Antibody mutations at the surface of an Asanoa immunity protein

A loop tryptophan offers its broad aromatic ring to an antibody Fv on the surface of immunity protein 8, from a polymorphic toxin system of Asanoa. The strands and loops around it mix hydrophobic and charged side chains. However reasonable they look, the structures and binding effects described here are all computed, and none is measured.

Target sequence: MMTLIAADGARTEDPDPATIATALRALTIENWFVILEENDDTFMQVAVKPDWFALERRAGGDETHVGAEVATIDEIIEAFQAYARQDPDWISRFTWARVRL

Starting Fv: VH: QVQLVQSGAEVKKPGASVKVSCKASGYTFTSYLIHWVRQAPGQGLEWVGWISPDTDITFYAQKFRGRVTMTRDTSISTAYMELSRLRSDDTAVYYCARDGENMRISALDYWGRGTLVTVSS VL: QAVLTQPPSVSGAPGQRVTISCTGSSSNKALELVFHWYQQLPGTAPKLLIYGDDNRPSGVPDRFSGSKSGTSASLAITGLQAEDEADYYCQSQEYLSVNVVFGGGTQLTVL

Numbering runs sequentially along each chain and follows no antibody scheme. Antibody residues are marked VH or VL, and unmarked residues belong to the target. At the start, CDR-L1 and CDR-L3 meet that tryptophan, W32, while CDR-H2 covers P50 and D51, and CDR-H3 reaches K49, W52 and E56. Each variant is made from, and compared with, the best design so far, called the parent sequence.

1. VL Y95T, in CDR-L3, is predicted to leave binding about the same. The tyrosine hydrogen-bonds to E56 and lies against E56 and L101, whereas threonine only grazes W32. The tyrosine's contacts may therefore contribute less than they appear to. With no gain, the parent sequence stays as it is.

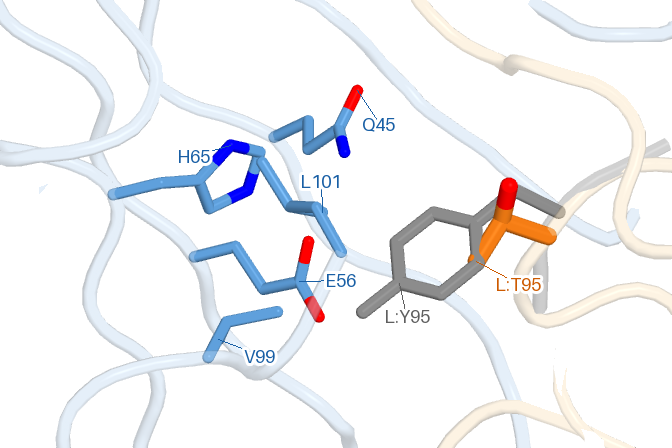
VL Y95T, with the old side chain in gray, the new one in orange, and target residues including E56 and L101 in blue. Each close-up shows one of several predicted models, with close polar atoms joined by dashes; the text follows the consensus of the predictions, so the two can differ.

2. VL L96Q, one position along, is predicted to weaken binding. Leucine rests against the strand residues A47 and E56, and its backbone hydrogen-bonds to K49. The glutamine variant cannot be placed reliably, but a polar amide is plausibly a poor partner for the methyl group of A47.

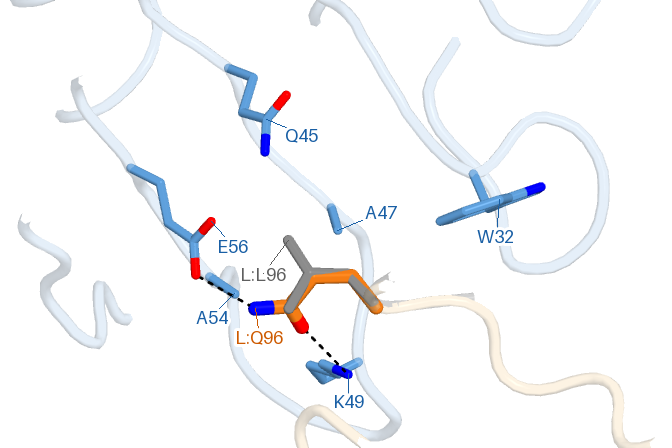
VL L96Q near target A47, K49 and E56.

3. Weaker binding is also predicted for VL S97F in CDR-L3. The small serine sits against W32. Phenylalanine could in principle stack on a tryptophan, yet no dependable pose emerges, so there may be too little room for its ring.

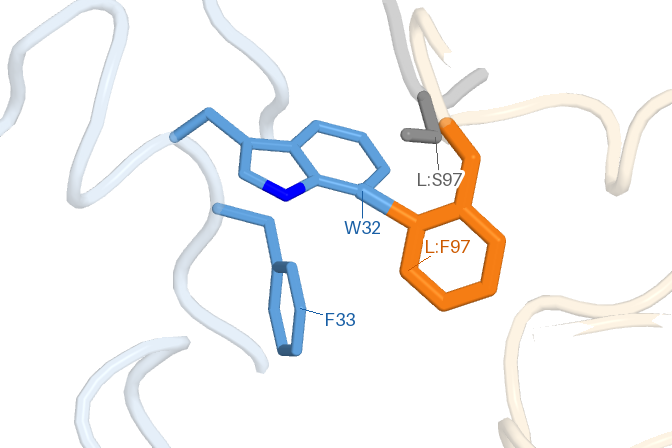
VL S97F beside target W32 and F33.

4. In CDR-H3, VH R104S is predicted to weaken binding. Arginine forms a salt bridge with E56, which a short, neutral serine cannot replace. The variant's pose is uncertain, but the lost charge pair is a likely cause.

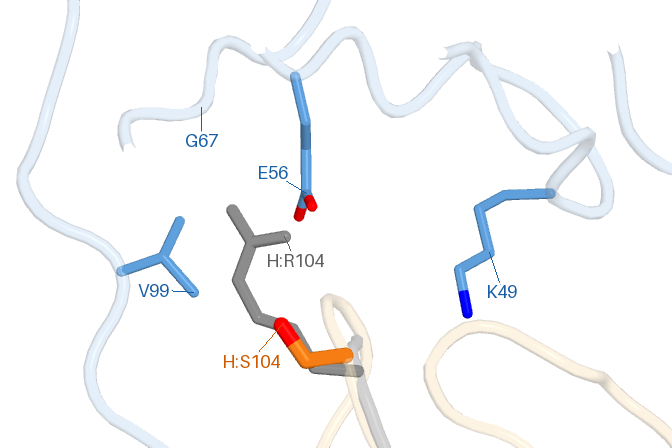
VH R104S near target K49, E56 and V99.

5. With VL L96D, binding is expected to weaken, and the new contacts cannot be assigned. In the leucine's place, aspartate would bring a negative charge next to nonpolar A47 and acidic E56, probably an unfavorable setting on both sides.

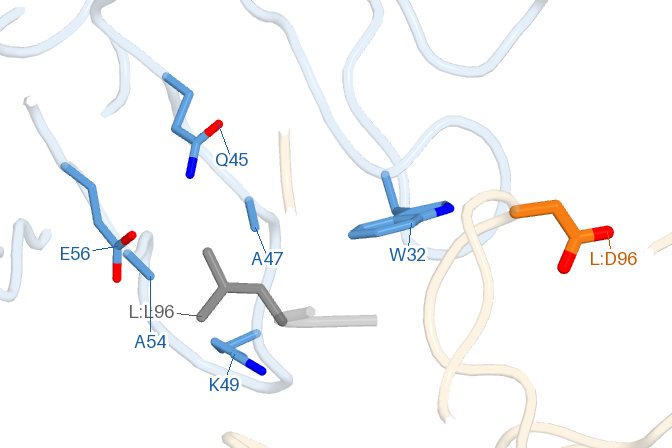
VL L96D laid onto the parent sequence's pose, near target A47, K49 and E56.

6. VL L96V is predicted to weaken binding too. Valine is hydrophobic, but it is shorter than leucine and branches closer to the backbone. No reliable pose shows the consequence, although the glutamine, aspartate and valine results together suggest that the surface at A47 needs leucine's shape as well as its nonpolar character.

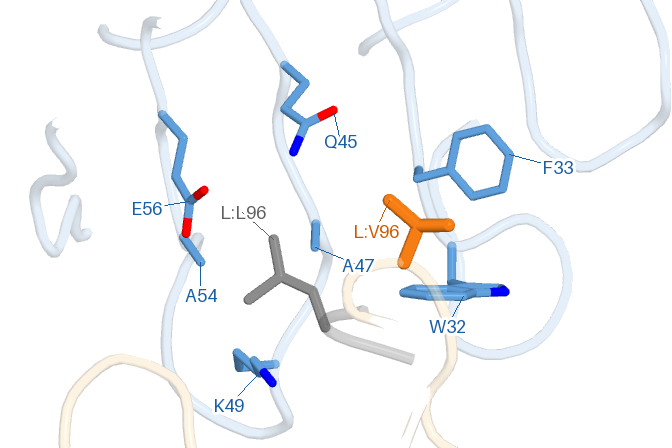
VL L96V among target W32, A47, K49 and E56.

7. The prediction for VL S97I is weaker binding. A bulky, branched hydrocarbon replaces the serine beside W32, and the complex becomes poorly defined. Added hydrophobicity next to an aromatic ring need not help if the side chain does not fit.

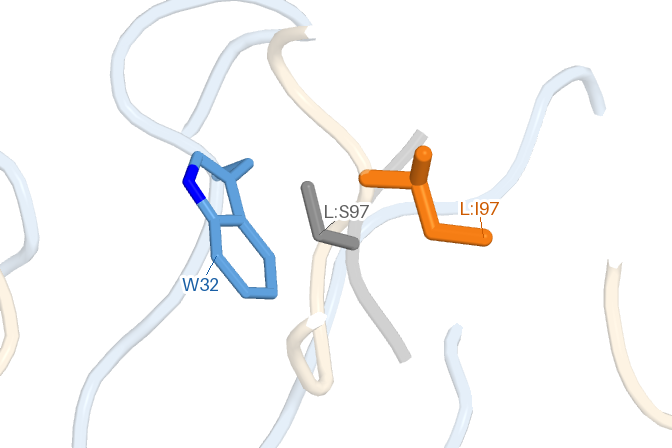
VL S97I laid onto the parent sequence's pose, beside target W32.

8. VH W50D, in CDR-H2, is predicted to weaken binding. The antibody's tryptophan lies against target P50, a common and favorable pairing of rings. The variant has no trustworthy pose, and a small, charged aspartate presumably cannot supply the same surface.

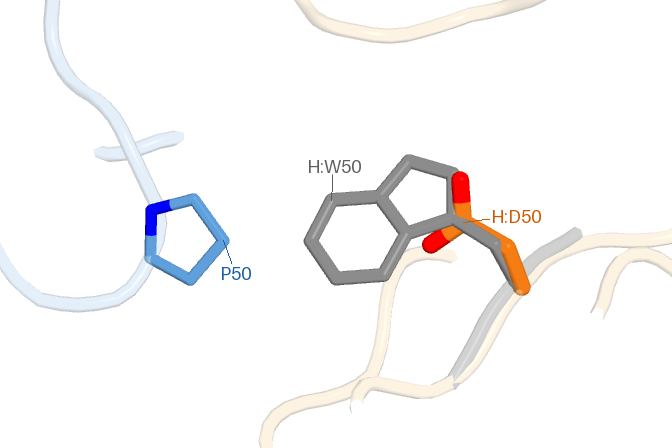
VH W50D laid onto the parent sequence's pose, beside target P50.

9. VH R104M is expected to weaken binding. Methionine retains much of arginine's length and flexibility but has no charge to pair with E56. Its placement is unresolved, yet the result suggests that a long side chain alone is insufficient here.

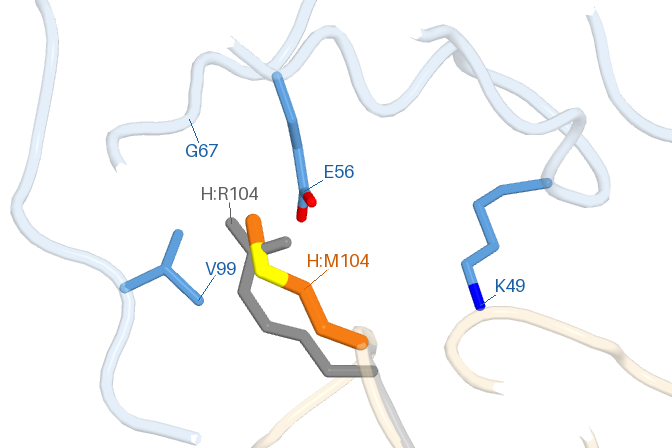
VH R104M near target K49, E56 and V99.

10. For VL S97V, predicted binding weakens and the pose is again unsettled. Valine is only modestly larger than serine, so the spot beside W32 seems to favor small size, a hydroxyl group, or both. The starting Fv is still the parent sequence.

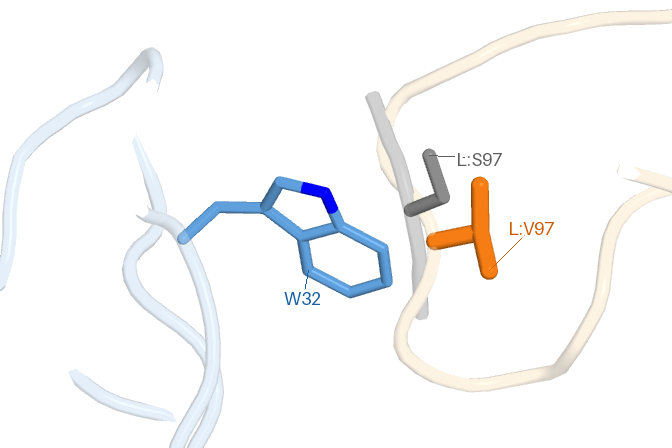
VL S97V beside target W32.

11. VL V98P, in CDR-L3, is predicted to strengthen binding greatly. Valine only brushes I29 and V48, while proline settles against I29 and W32. Elsewhere, VH W50 gains contact with I29 and VH N102 hydrogen-bonds to the backbone of R100, although VL L96 loses contact with E56. Proline probably helps by filling out this hydrophobic patch, and its constrained backbone may steady the loop. This variant becomes the parent sequence.

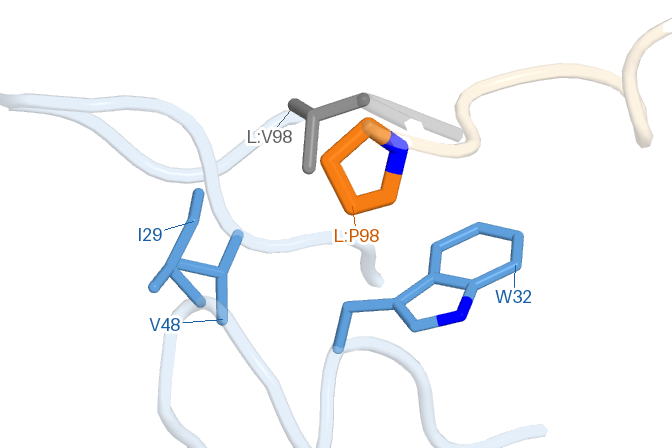
VL V98P with target I29, W32 and V48.

12. Much weaker binding is predicted for VH W50F. The tryptophan now touches both I29 and P50, and the phenylalanine variant yields no credible arrangement. Taken with the aspartate result, this suggests that the position needs the full indole, and that aromatic character alone is not enough.

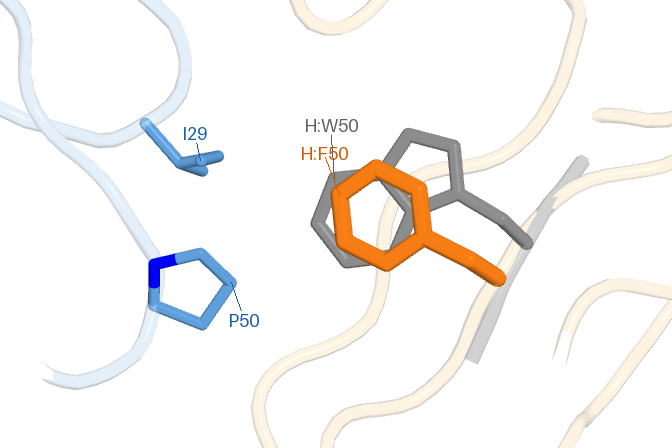
VH W50F with target I29 and P50.

13. VH M103R, in CDR-H3, is predicted to strengthen binding. Arginine preserves methionine's backbone hydrogen bond to K49 and its packing against W52, then adds a salt bridge to E69. VL V34 also gains contact with L101. The likely benefit is a complementary charge added without giving up the existing fit. The mutation joins the parent sequence.

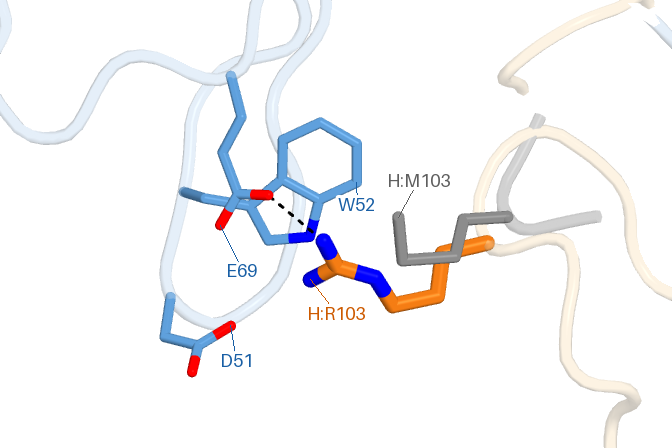
VH M103R with target D51, W52 and E69.

14. Together, the CDR-H3 mutations VH N102D, VH R103K and VH R104W are predicted to weaken binding sharply. Aspartate loses the asparagine's hydrogen bond to the R100 backbone. Lysine keeps the W52 contact and E69 salt bridge, but the backbone bond to K49 disappears. Tryptophan spreads over W52, A54, E56, G67 and A68 at the cost of the E56 salt bridge. Other contacts shift too, with VL L31 leaving I35. Lost polar pairings may outweigh the added packing, though no mutation can be singled out.

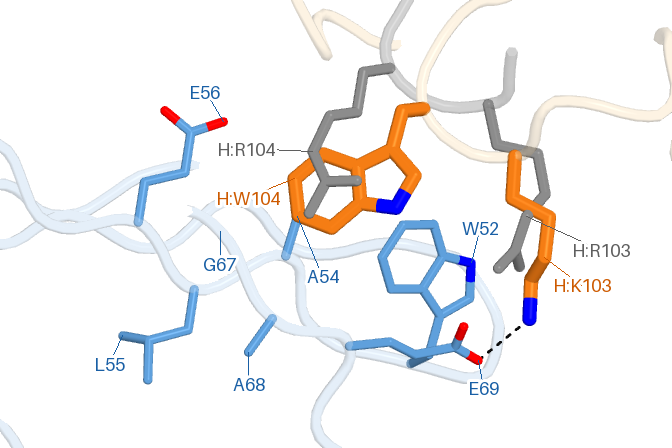
VH R104W and VH R103K with target W52, A54, E56 and E69.

15. Combining VH R103Q, VL D53W and VL S97Y is predicted to weaken binding greatly. Glutamine keeps the K49 backbone bond and hydrogen-bonds to W52, but gives up the E69 salt bridge. In CDR-L2, tryptophan lies against L101, which aspartate scarcely reached. Tyrosine stays on W32 and bonds to the I29 backbone, while neighboring VL P98 loses I29. Contacts from VH T55 to P50 and VL V34 to L101 also go. The missing charge pair or a disturbed CDR-L3 could be responsible, but the effects cannot be separated.

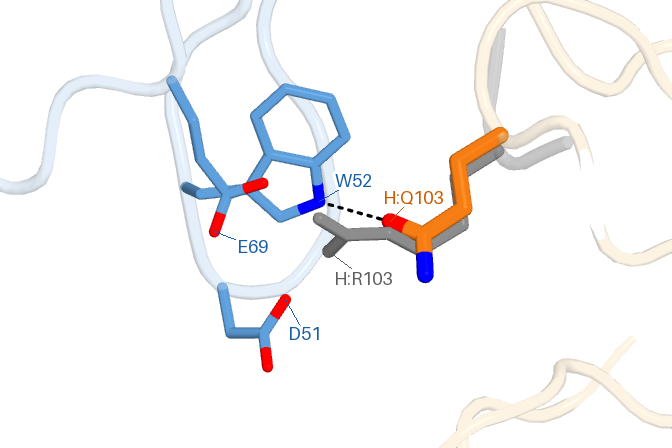
VH R103Q with target D51, W52 and E69.

16. A variant carrying VH I57Y, VL N55F and VL P98E is expected to bind more weakly. In CDR-H2, tyrosine loses isoleucine's contact with P50, and VH S52 and VH T55 also leave that proline. In CDR-L2, phenylalanine exchanges a hydrogen bond to the L101 backbone for packing on that residue. Glutamate forms a salt bridge with K49 but abandons the proline's contacts with I29 and W32. The new charge pair apparently does not repay the combined losses.

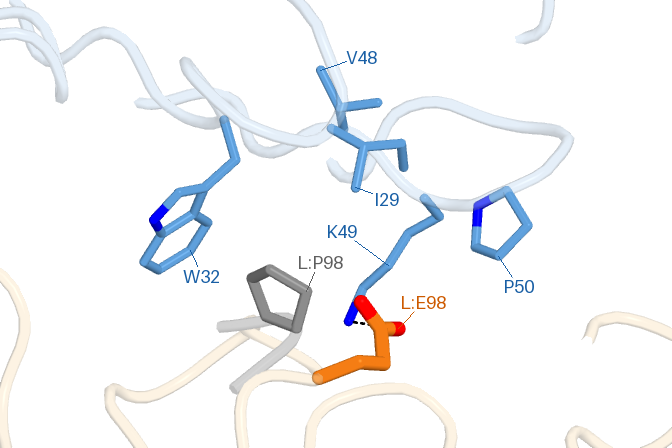
VL P98E with target I29, W32 and K49.

17. On its own, VH R104W is predicted to weaken binding. Arginine touches W52 and pairs with E56. Tryptophan covers a much wider area, including A54, G67, A68 and V99, and hydrogen-bonds to E69, while VH R103 gains a salt bridge to D51. However, the E56 salt bridge goes, as do the hydrogen bonds from VH R103 to K49 and VH N102 to R100. Serine, methionine and tryptophan all fall short, which points to a need for positive charge here.

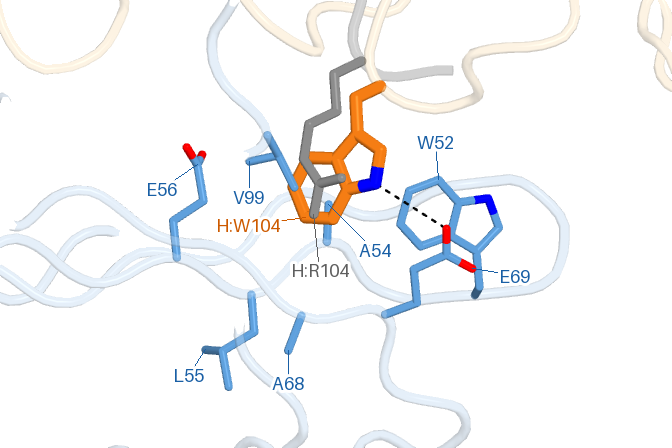
VH R104W with target W52, A54, E56, E69 and V99.

18. Together, VH D54N, VL E32P and VL E94Q are predicted to strengthen binding. In CDR-H2, asparagine replaces a like-charge encounter with D51 by a hydrogen bond. In CDR-L1, neither glutamate nor proline steadily touches the target, but nearby VL K29 now meets D40 and the VL A30 backbone bonds to Q45. In CDR-L3, glutamine keeps the contact with W32. VH N102 releases R100, and VL V34 and VL N55 release L101. Each mutation removes a negative charge, which plausibly suits this acidic site, though their individual shares are unknown. All are kept.

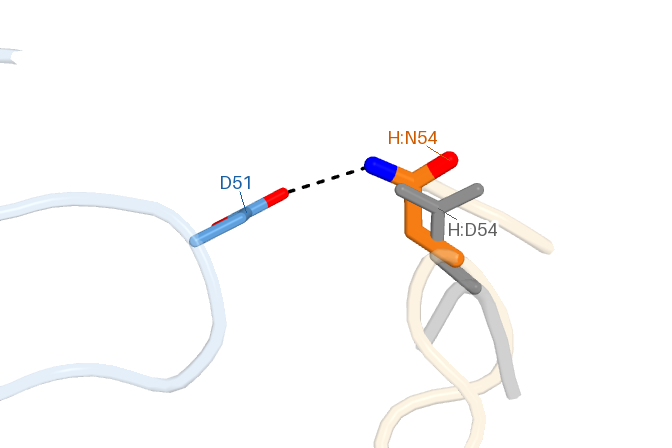
VH D54N beside target D51.

The best design overall carries VH D54N, VH M103R, VL E32P, VL E94Q and VL V98P. It is predicted to bind far more strongly than the starting Fv, and its interface is modelled with confidence.

Final Fv: VH: QVQLVQSGAEVKKPGASVKVSCKASGYTFTSYLIHWVRQAPGQGLEWVGWISPNTDITFYAQKFRGRVTMTRDTSISTAYMELSRLRSDDTAVYYCARDGENRRISALDYWGRGTLVTVSS VL: QAVLTQPPSVSGAPGQRVTISCTGSSSNKALPLVFHWYQQLPGTAPKLLIYGDDNRPSGVPDRFSGSKSGTSASLAITGLQAEDEADYYCQSQQYLSPNVVFGGGTQLTVL

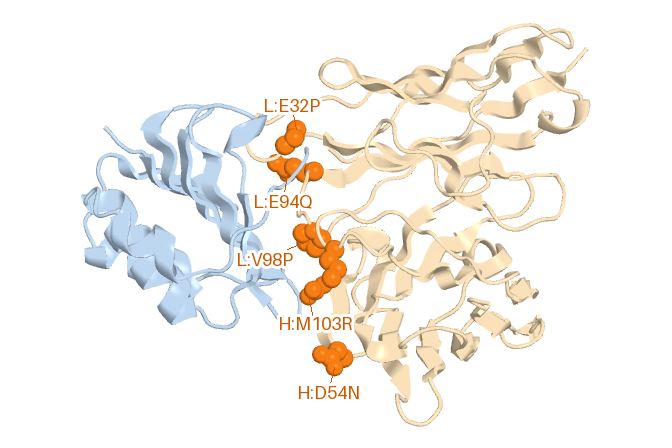
The final complex, with the target in pale blue, the Fv in pale orange, and side chains that differ from the start as orange spheres.

Against this target, the predictions favor closely fitted packing on the hydrophobic patches. That means proline at VL 98 against I29 and W32, a small serine at VL 97 beside W32, leucine at VL 96 over A47, and tryptophan at VH 50 on P50. VL L31 also covers W32, F33 and I35, though no variant tests it, and VL 95 accepts either tyrosine or threonine.

Around those patches, the predictions favor charges that complement an acidic surface: arginines at VH 103 and VH 104 for E69 and E56 and, on the evidence of a combined variant, a neutral hydrogen-bonding residue at VH 54 facing D51. They argue against acidic side chains close to the target's carboxylates, larger hydrophobic residues at VL 97, smaller residues at VH 50, and trading the E56 salt bridge for a broader contact surface.